# Substitutions in a minibinder against a cytochrome c domain

The starting design was a helical minibinder of 69 residues that laid its second and third helices against a cytochrome c domain-containing protein from Pseudomonadota. All structures and effects on binding described here were computed, so they are plausible estimates rather than measurements.

Target sequence: MKRSIISAALMIVSVSCFAADNNQDLGKQVYKKWCAPCHAPGDLYPGTLALRAKYKGALPDALEQRTDLNPEMVRYFVRNGVTIMPFFRKTEISDAELNAVADFLTKQPTKQ

Starting design: EPSEEDLREMRRAFYEEARRRLSPEAYERYRRVLDNVLDEMGPPLYRRFERNPRRYIEEFIDLFEALDQ

On the binder's second helix, Val33, Asn36 and Val37 lay over the target's Leu44 and Pro46, while Met41, Pro44 and Leu45 covered the area around target Trp34 and Pro37. Binder Arg48 and Arg51 formed salt bridges with target Glu92. The third helix ran from target Ile84, past Pro46, to Leu49, Ala50 and Ala53. Each variant was made from the best design so far and compared with it, and every substitution refers to the binder.

## Phe60Val

Phe60, on the third helix, spanned target Pro46 and Ile84. Replacing it with valine was predicted to destabilize the complex. The shorter side chain reached only Ile84, and the binder shifted, losing a hydrogen bond to the backbone of target Leu44. Either loss may have contributed.

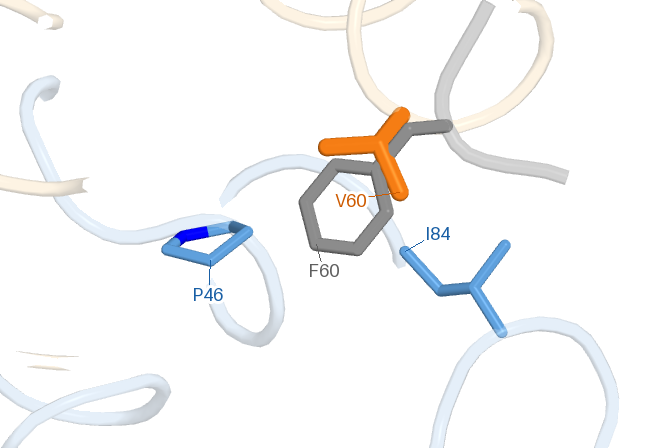
Phe60Val beside target Pro46 and Ile84, with the old side chain in gray, the new one in orange and target residues in blue. Here and below, any dashes link polar atoms that lie close in one sampled model; only those that persist from model to model count as bonds in the text.

## Arg55Gly/Tyr56Arg/Leu63Ala

On the third helix, Arg55 had hydrogen-bonded to the backbone of target Thr83, Tyr56 had touched target Ile84 and Pro86, and Leu63 had met target Leu49 and Ala50. Together the substitutions were predicted to destabilize the complex severely. The binder could not be placed reliably. Lost nonpolar surface and a helix loosened by glycine were both possible causes.

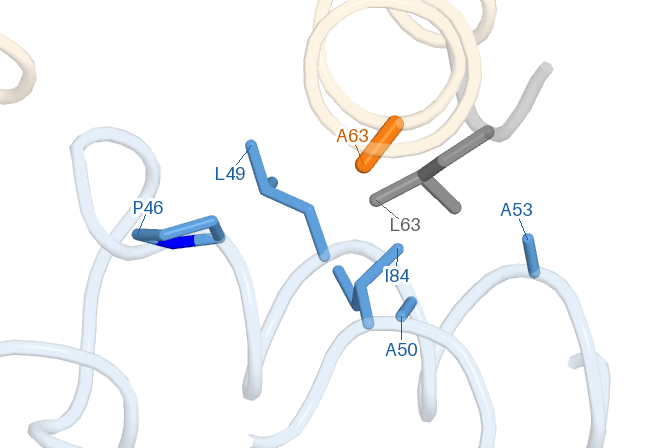
Leu63Ala with target Pro46, Leu49, Ala50, Ala53 and Ile84.

## Phe49Asn/Glu59Lys/Phe60Ile

This variant replaced Phe49, which rested on target Pro86, along with Glu59 and Phe60, both next to target Ile84. A large destabilization was predicted. Asn49 made no lasting contact, Lys59 only grazed the target, and Ile60 kept target Ile84 but lost Pro46. Thinner packing probably mattered, though no single substitution could be blamed.

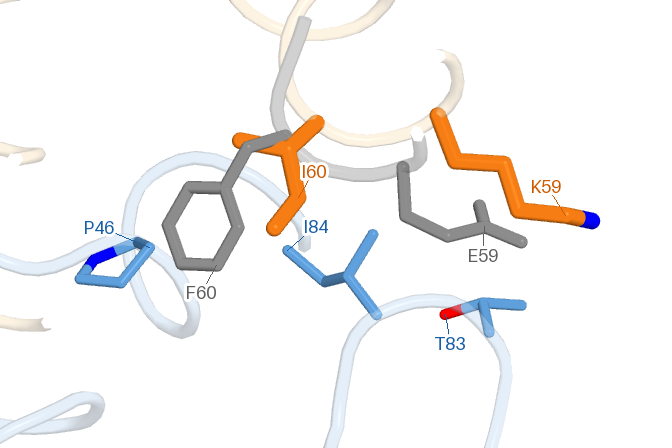
Phe60Ile and Glu59Lys with target Pro46, Thr83 and Ile84.

## Leu63Tyr

Leu63 sat against the target helix bearing Leu49 and Ala50. Tyrosine in its place was predicted to destabilize the complex. The ring additionally reached target Ala53 and Ile84, but the binder moved, parting its Val33 from target Leu49 and breaking the hydrogen bond to target Leu44. Making room for the ring may have cost more than it gained.

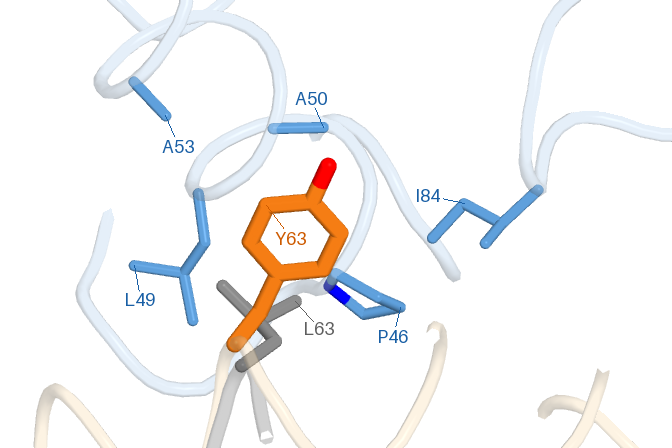
Leu63Tyr near target Leu49, Ala50, Ala53 and Ile84, with the old binder superimposed on the new pose.

## Phe60Thr

Threonine replaced the phenylalanine lying across target Pro46 and Ile84. The predicted stability of the complex was about the same. Thr60 merely brushed Ile84, while the binder shifted to bring Glu40 onto target Pro37 and Met41 onto target Trp34 and Phe88. The contacts did not clearly explain why threonine fared better than the similarly sized valine.

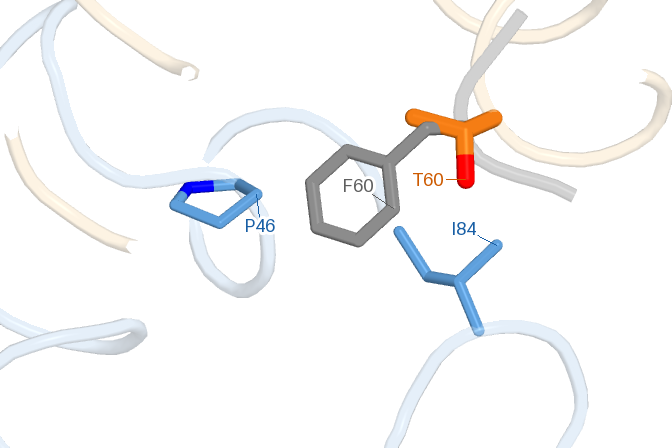
Phe60Thr with target Pro46 and Ile84.

## Arg32Lys/Arg51Glu/Leu63Phe

Binder Arg32 had skimmed target Leu44, Arg51 had engaged target Phe87, Arg89 and Glu92, and Leu63 had touched target Leu49 and Ala50. Changing all three left predicted stability essentially unaltered. Glu51 lacked the arginine's salt bridge and hydrogen bond, whereas Phe63 added target Pro46 and Ile84 in a shifted pose. Gains and losses may have cancelled.

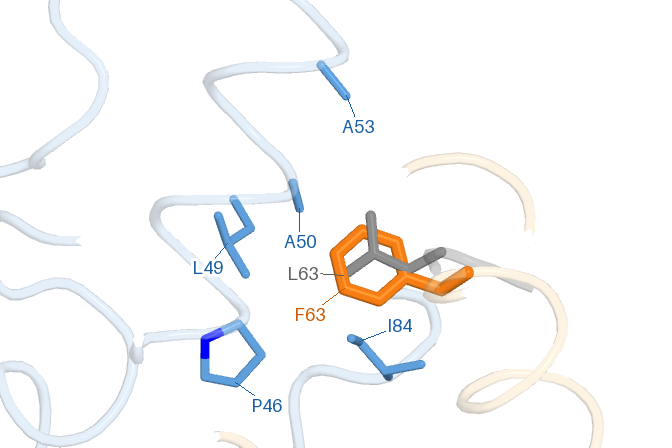
Leu63Phe with target Pro46, Leu49, Ala50 and Ile84.

## Tyr56Glu

The ring of Tyr56 leaned on target Ile84 and Pro86. Glutamate here was predicted neither to stabilize nor to destabilize the complex appreciably. It hardly reached Ile84, but the binder resettled and its Asn36 hydrogen-bonded to the backbone of target Pro37, perhaps helping to compensate.

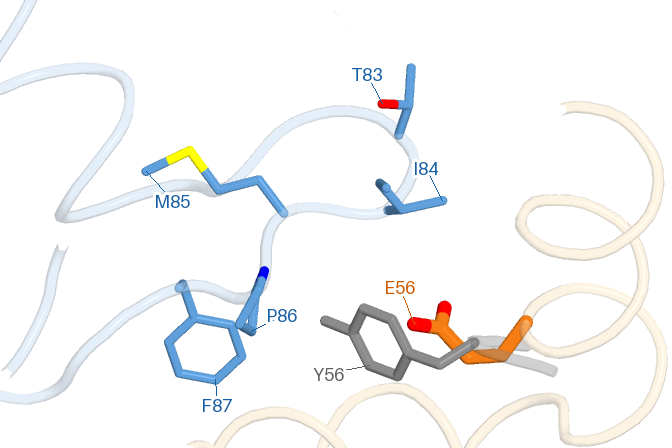
Tyr56Glu beside the target loop from Thr83 to Phe87.

## Leu63His

Histidine took the place of the leucine facing target Leu49 and Ala50, and the complex was predicted to be less stable. His63 touched target Ala50 and Ile84, but in the altered pose both it and binder Val33 lost target Leu49. A polar ring probably suited this nonpolar patch poorly.

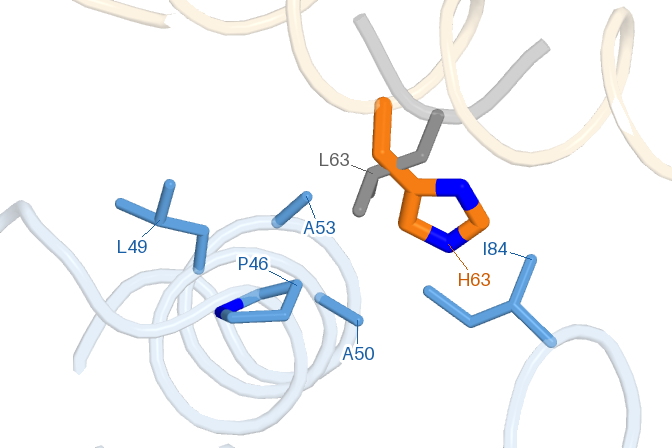
Leu63His with target Leu49, Ala50 and Ile84.

## Arg48Lys/Glu59Gln/Phe60Asp

Before these substitutions, binder Arg48 paired with target Glu92, Glu59 lay along target Thr83 and Ile84, and Phe60 covered target Pro46 and Ile84. The combination was predicted to destabilize the complex greatly, and no dependable arrangement of the partners emerged. Burying a charged aspartate among nonpolar groups was a plausible cause, though it was not tested alone.

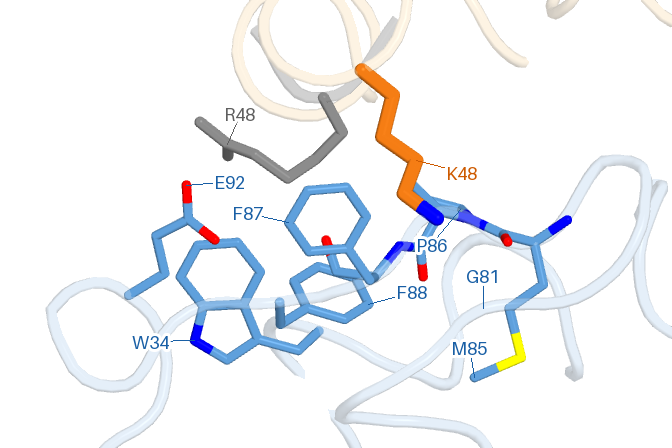
Arg48Lys near target Pro86, Phe88 and Glu92, with the variant superimposed on the earlier design's pose.

## Glu59Gly

Glycine removed the side chain with which Glu59 met target Thr83 and Ile84. Predicted stability scarcely moved. Only a faint contact with Ile84 remained, and binder Arg51 lost its hydrogen bond to target Phe87, suggesting that neither the glutamate nor that bond was essential.

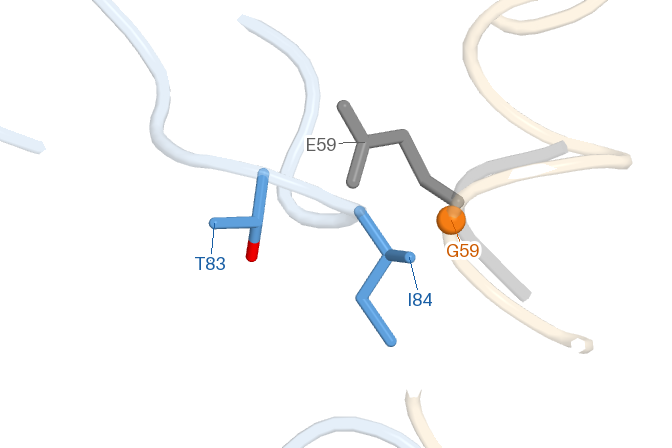
Glu59Gly with target Thr83 and Ile84.

## Arg32Leu/Phe60Leu/Leu67Met

Binder Arg32 had lain at the edge of target Leu44, Phe60 against target Pro46 and Ile84, and Leu67 against target Leu49 and Ala53. The variant was predicted to form a much less stable complex. The pose changed, Leu32 made no steady contact, Leu60 only skimmed the phenylalanine's partners, and Met67 exchanged target Ala53 for Arg52. Looser packing at position 60 may have contributed, but the effects were inseparable.

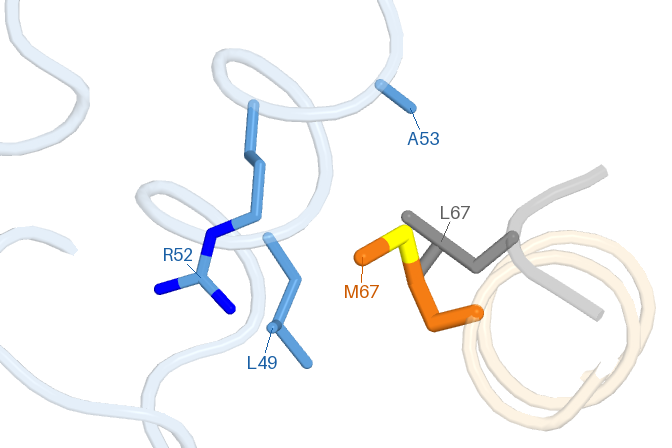
Leu67Met with target Leu49, Arg52 and Ala53.

## Phe60Trp

Tryptophan replaced the phenylalanine that touched target Pro46 and Ile84. This substitution was predicted to stabilize the complex greatly, and it was carried forward. Trp60 kept the same partners, and its broader ring probably covered them more fully.

The binder also shifted, bringing Glu40 onto target Pro37 and Met41 onto target Trp34 and Phe88, and giving up the hydrogen bond to target Leu44. The same gains had accompanied Phe60Thr without benefit, so the indole ring itself was the likelier cause.

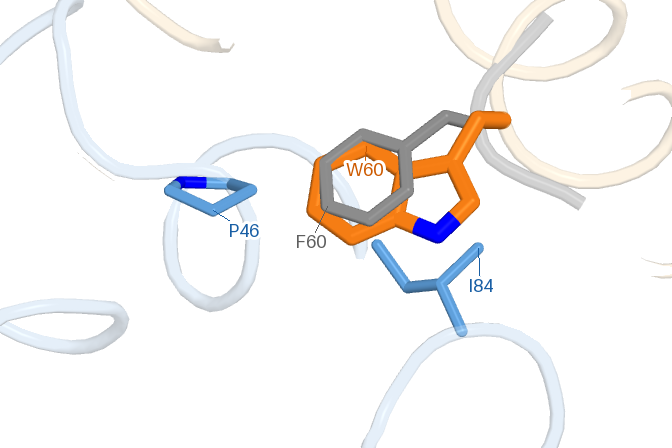
Phe60Trp with target Pro46 and Ile84.

## Met41His/Arg48Gln/Ile61Leu

In the Trp60 design, binder Met41 nestled among target Trp34, Pro37 and Phe88, and Arg48 hydrogen-bonded to the backbone of target Thr83 and Met85. Binder Ile61 had no consistent partner. Replacing the three was predicted to destabilize the complex. His41 gained a hydrogen bond to the backbone of target Trp34 but lost Phe88, and Gln48 kept target Pro86 without the arginine's hydrogen bonds. Either loss could have mattered.

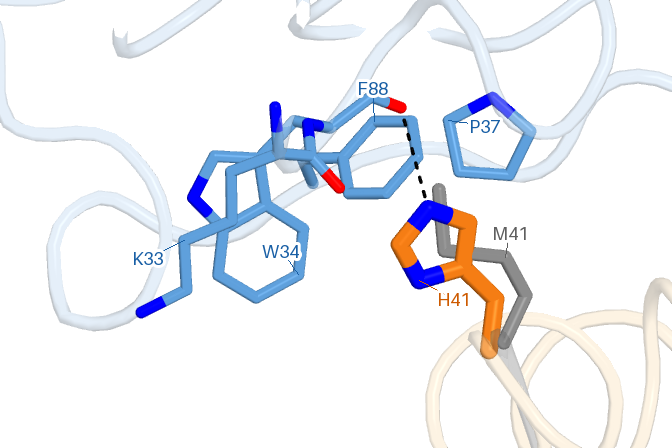
Met41His with target Lys33, Trp34, Pro37 and Phe88.

## Leu63Trp

Leu63, which now touched only target Ala50, was changed to tryptophan. The prediction was a strong destabilization. Trp63 spread onto target Pro46, Leu49 and Ile84, while binder Glu59 lost target Thr83 and binder Leu67 lost target Ala53. As with tyrosine, wider contact did not help, possibly because the large ring crowded its neighbors.

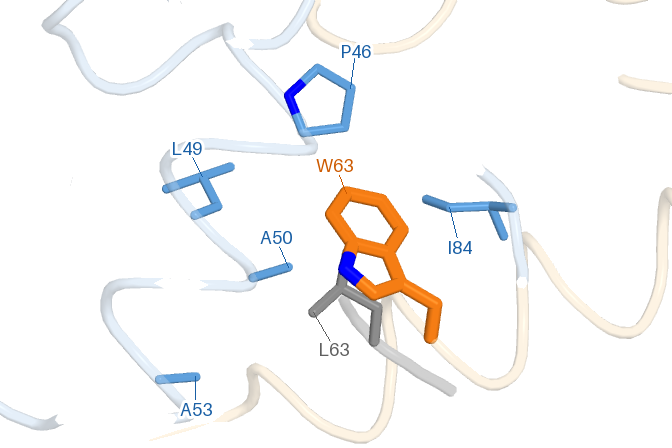
Leu63Trp with target Pro46, Leu49, Ala50, Ala53 and Ile84.

## Asn36His/Val37Ala/Arg48Val

On the second helix, Asn36 lightly touched target Leu44, Val37 rested on target Pro46, and Arg48 bonded to the backbone of target Thr83 and Met85. These substitutions were together predicted to stabilize the complex, and all three joined Trp60 in the best design so far.

His36 hydrogen-bonded to the backbone of target Pro37 and lay against target Leu44 and Tyr45. Ala37 retained little contact, while Val48 met target Pro86 and Phe87. Improved fit at positions 36 and 48 may have outweighed the losses, although no substitution was isolated.

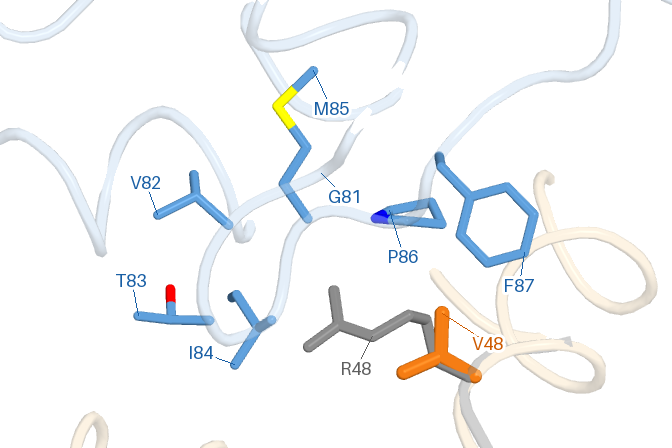
Arg48Val beside the target loop from Gly81 to Phe87.

## Leu67Ser

Near the binder's C-terminus, Leu67 contacted target Leu49 and Ala53. Serine made little difference to predicted stability. It only grazed target Leu49, but binder Tyr30 and Leu63 came into contact with that residue and may have stood in for the missing leucine.

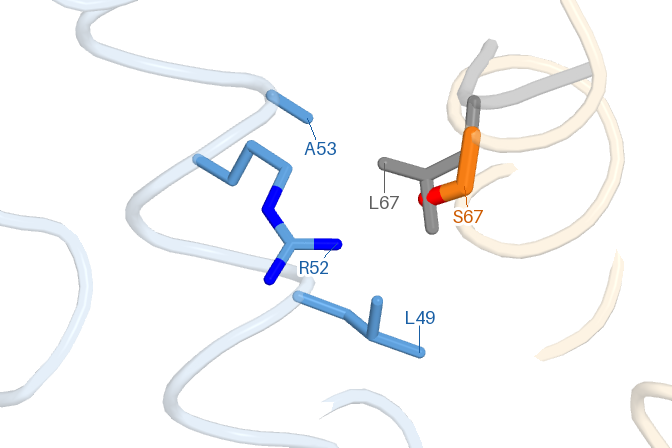
Leu67Ser with target Leu49, Arg52 and Ala53.

## Trp60Pro

Proline was substituted for the tryptophan over target Pro46 and Ile84, and was predicted to destabilize the complex sharply. Pro60 reached only Ile84, and binder Tyr56 lost its hydrogen bond to that residue's backbone. Besides removing the broad ring, proline probably distorted the third helix, since it lacks the amide hydrogen needed for helical hydrogen bonding.

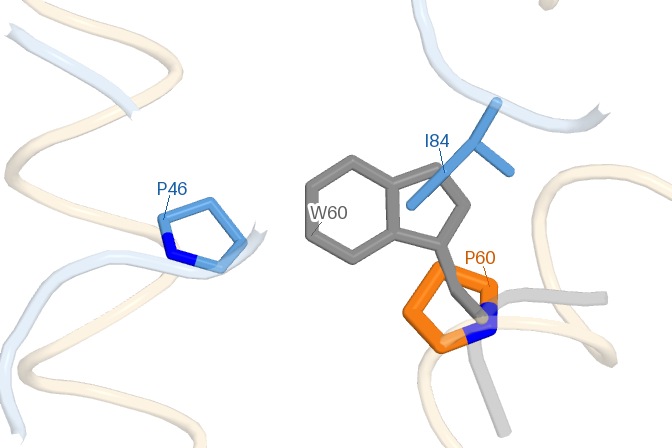
Trp60Pro with target Pro46 and Ile84.

## Glu40Trp

Glu40, on the second helix, leaned against target Pro37. With tryptophan there, the complex was predicted to be about as stable as before. The larger side chain found no additional partner, so much of its surface presumably stayed in solvent.

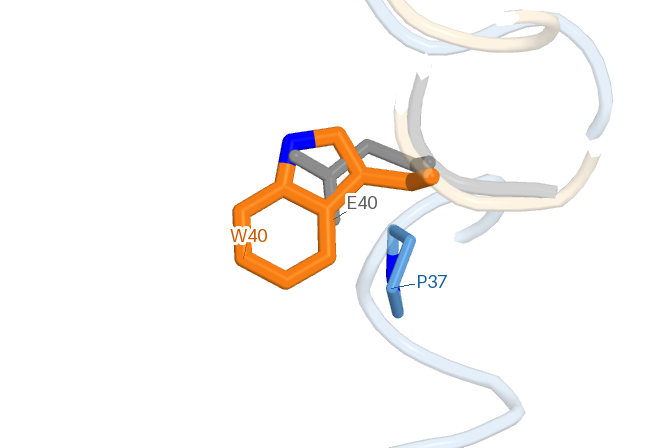
Glu40Trp with target Pro37.

## Pro44Leu

Leucine replaced binder Pro44, a second-helix residue touching target Pro86 and Phe88. No appreciable change in stability was predicted. Leu44 also reached target Trp34 and Glu92, but binder Met41 lost target Phe88, so packing may simply have been redistributed.

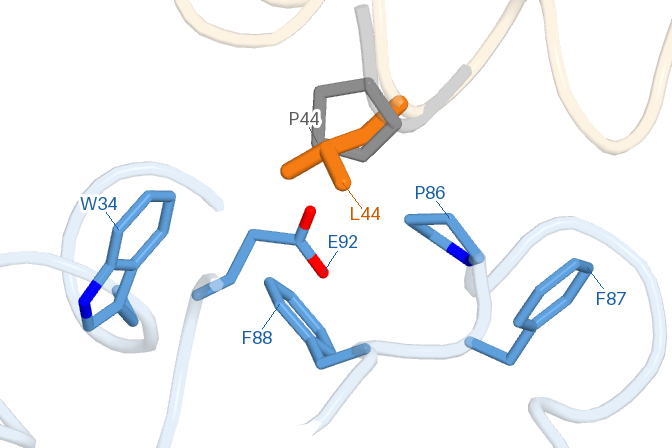
Pro44Leu with target Trp34, Pro86, Phe88 and Glu92.

## The final design

The best design overall carried Asn36His/Val37Ala/Arg48Val/Phe60Trp. It was predicted to form a far more stable complex than the starting design, and its interface was modelled with confidence.

Final sequence: EPSEEDLREMRRAFYEEARRRLSPEAYERYRRVLDHALDEMGPPLYRVFERNPRRYIEEWIDLFEALDQ

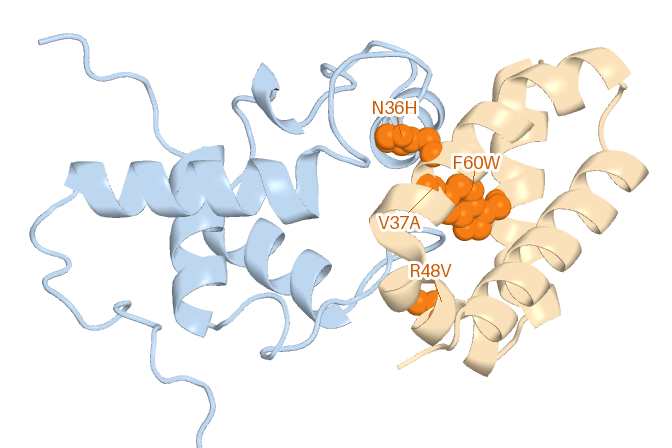
The whole final complex, with the target in pale blue, the binder in pale orange and side chains that differ from the start as orange spheres.

## What this target wants from a binder

The predictions favored a largely nonpolar face, edged with hydrogen bonds to the backbone of the target's loops. The clearest preference was for tryptophan at binder position 60, across target Pro46 and Ile84. Binder His36, Ala37 and Val48 were favored as a set, with histidine bonding to target Pro37 and valine meeting target Pro86 and Phe87. The favored interface also placed binder Val33 against target Leu44, Pro46 and Leu49, binder Met41 among target Trp34, Pro37 and Phe88, and binder Arg47 in a salt bridge with target Glu92, though none of these was varied alone.

At binder position 63, nothing tried surpassed leucine. Positions 40, 44, 56, 59 and 67 each tolerated a very different side chain. The predictions argued against valine or proline at position 60, and against tyrosine, histidine or tryptophan at 63. Touching more of the target was not enough, and added bulk was predicted to help only where the surface appeared to have room for it.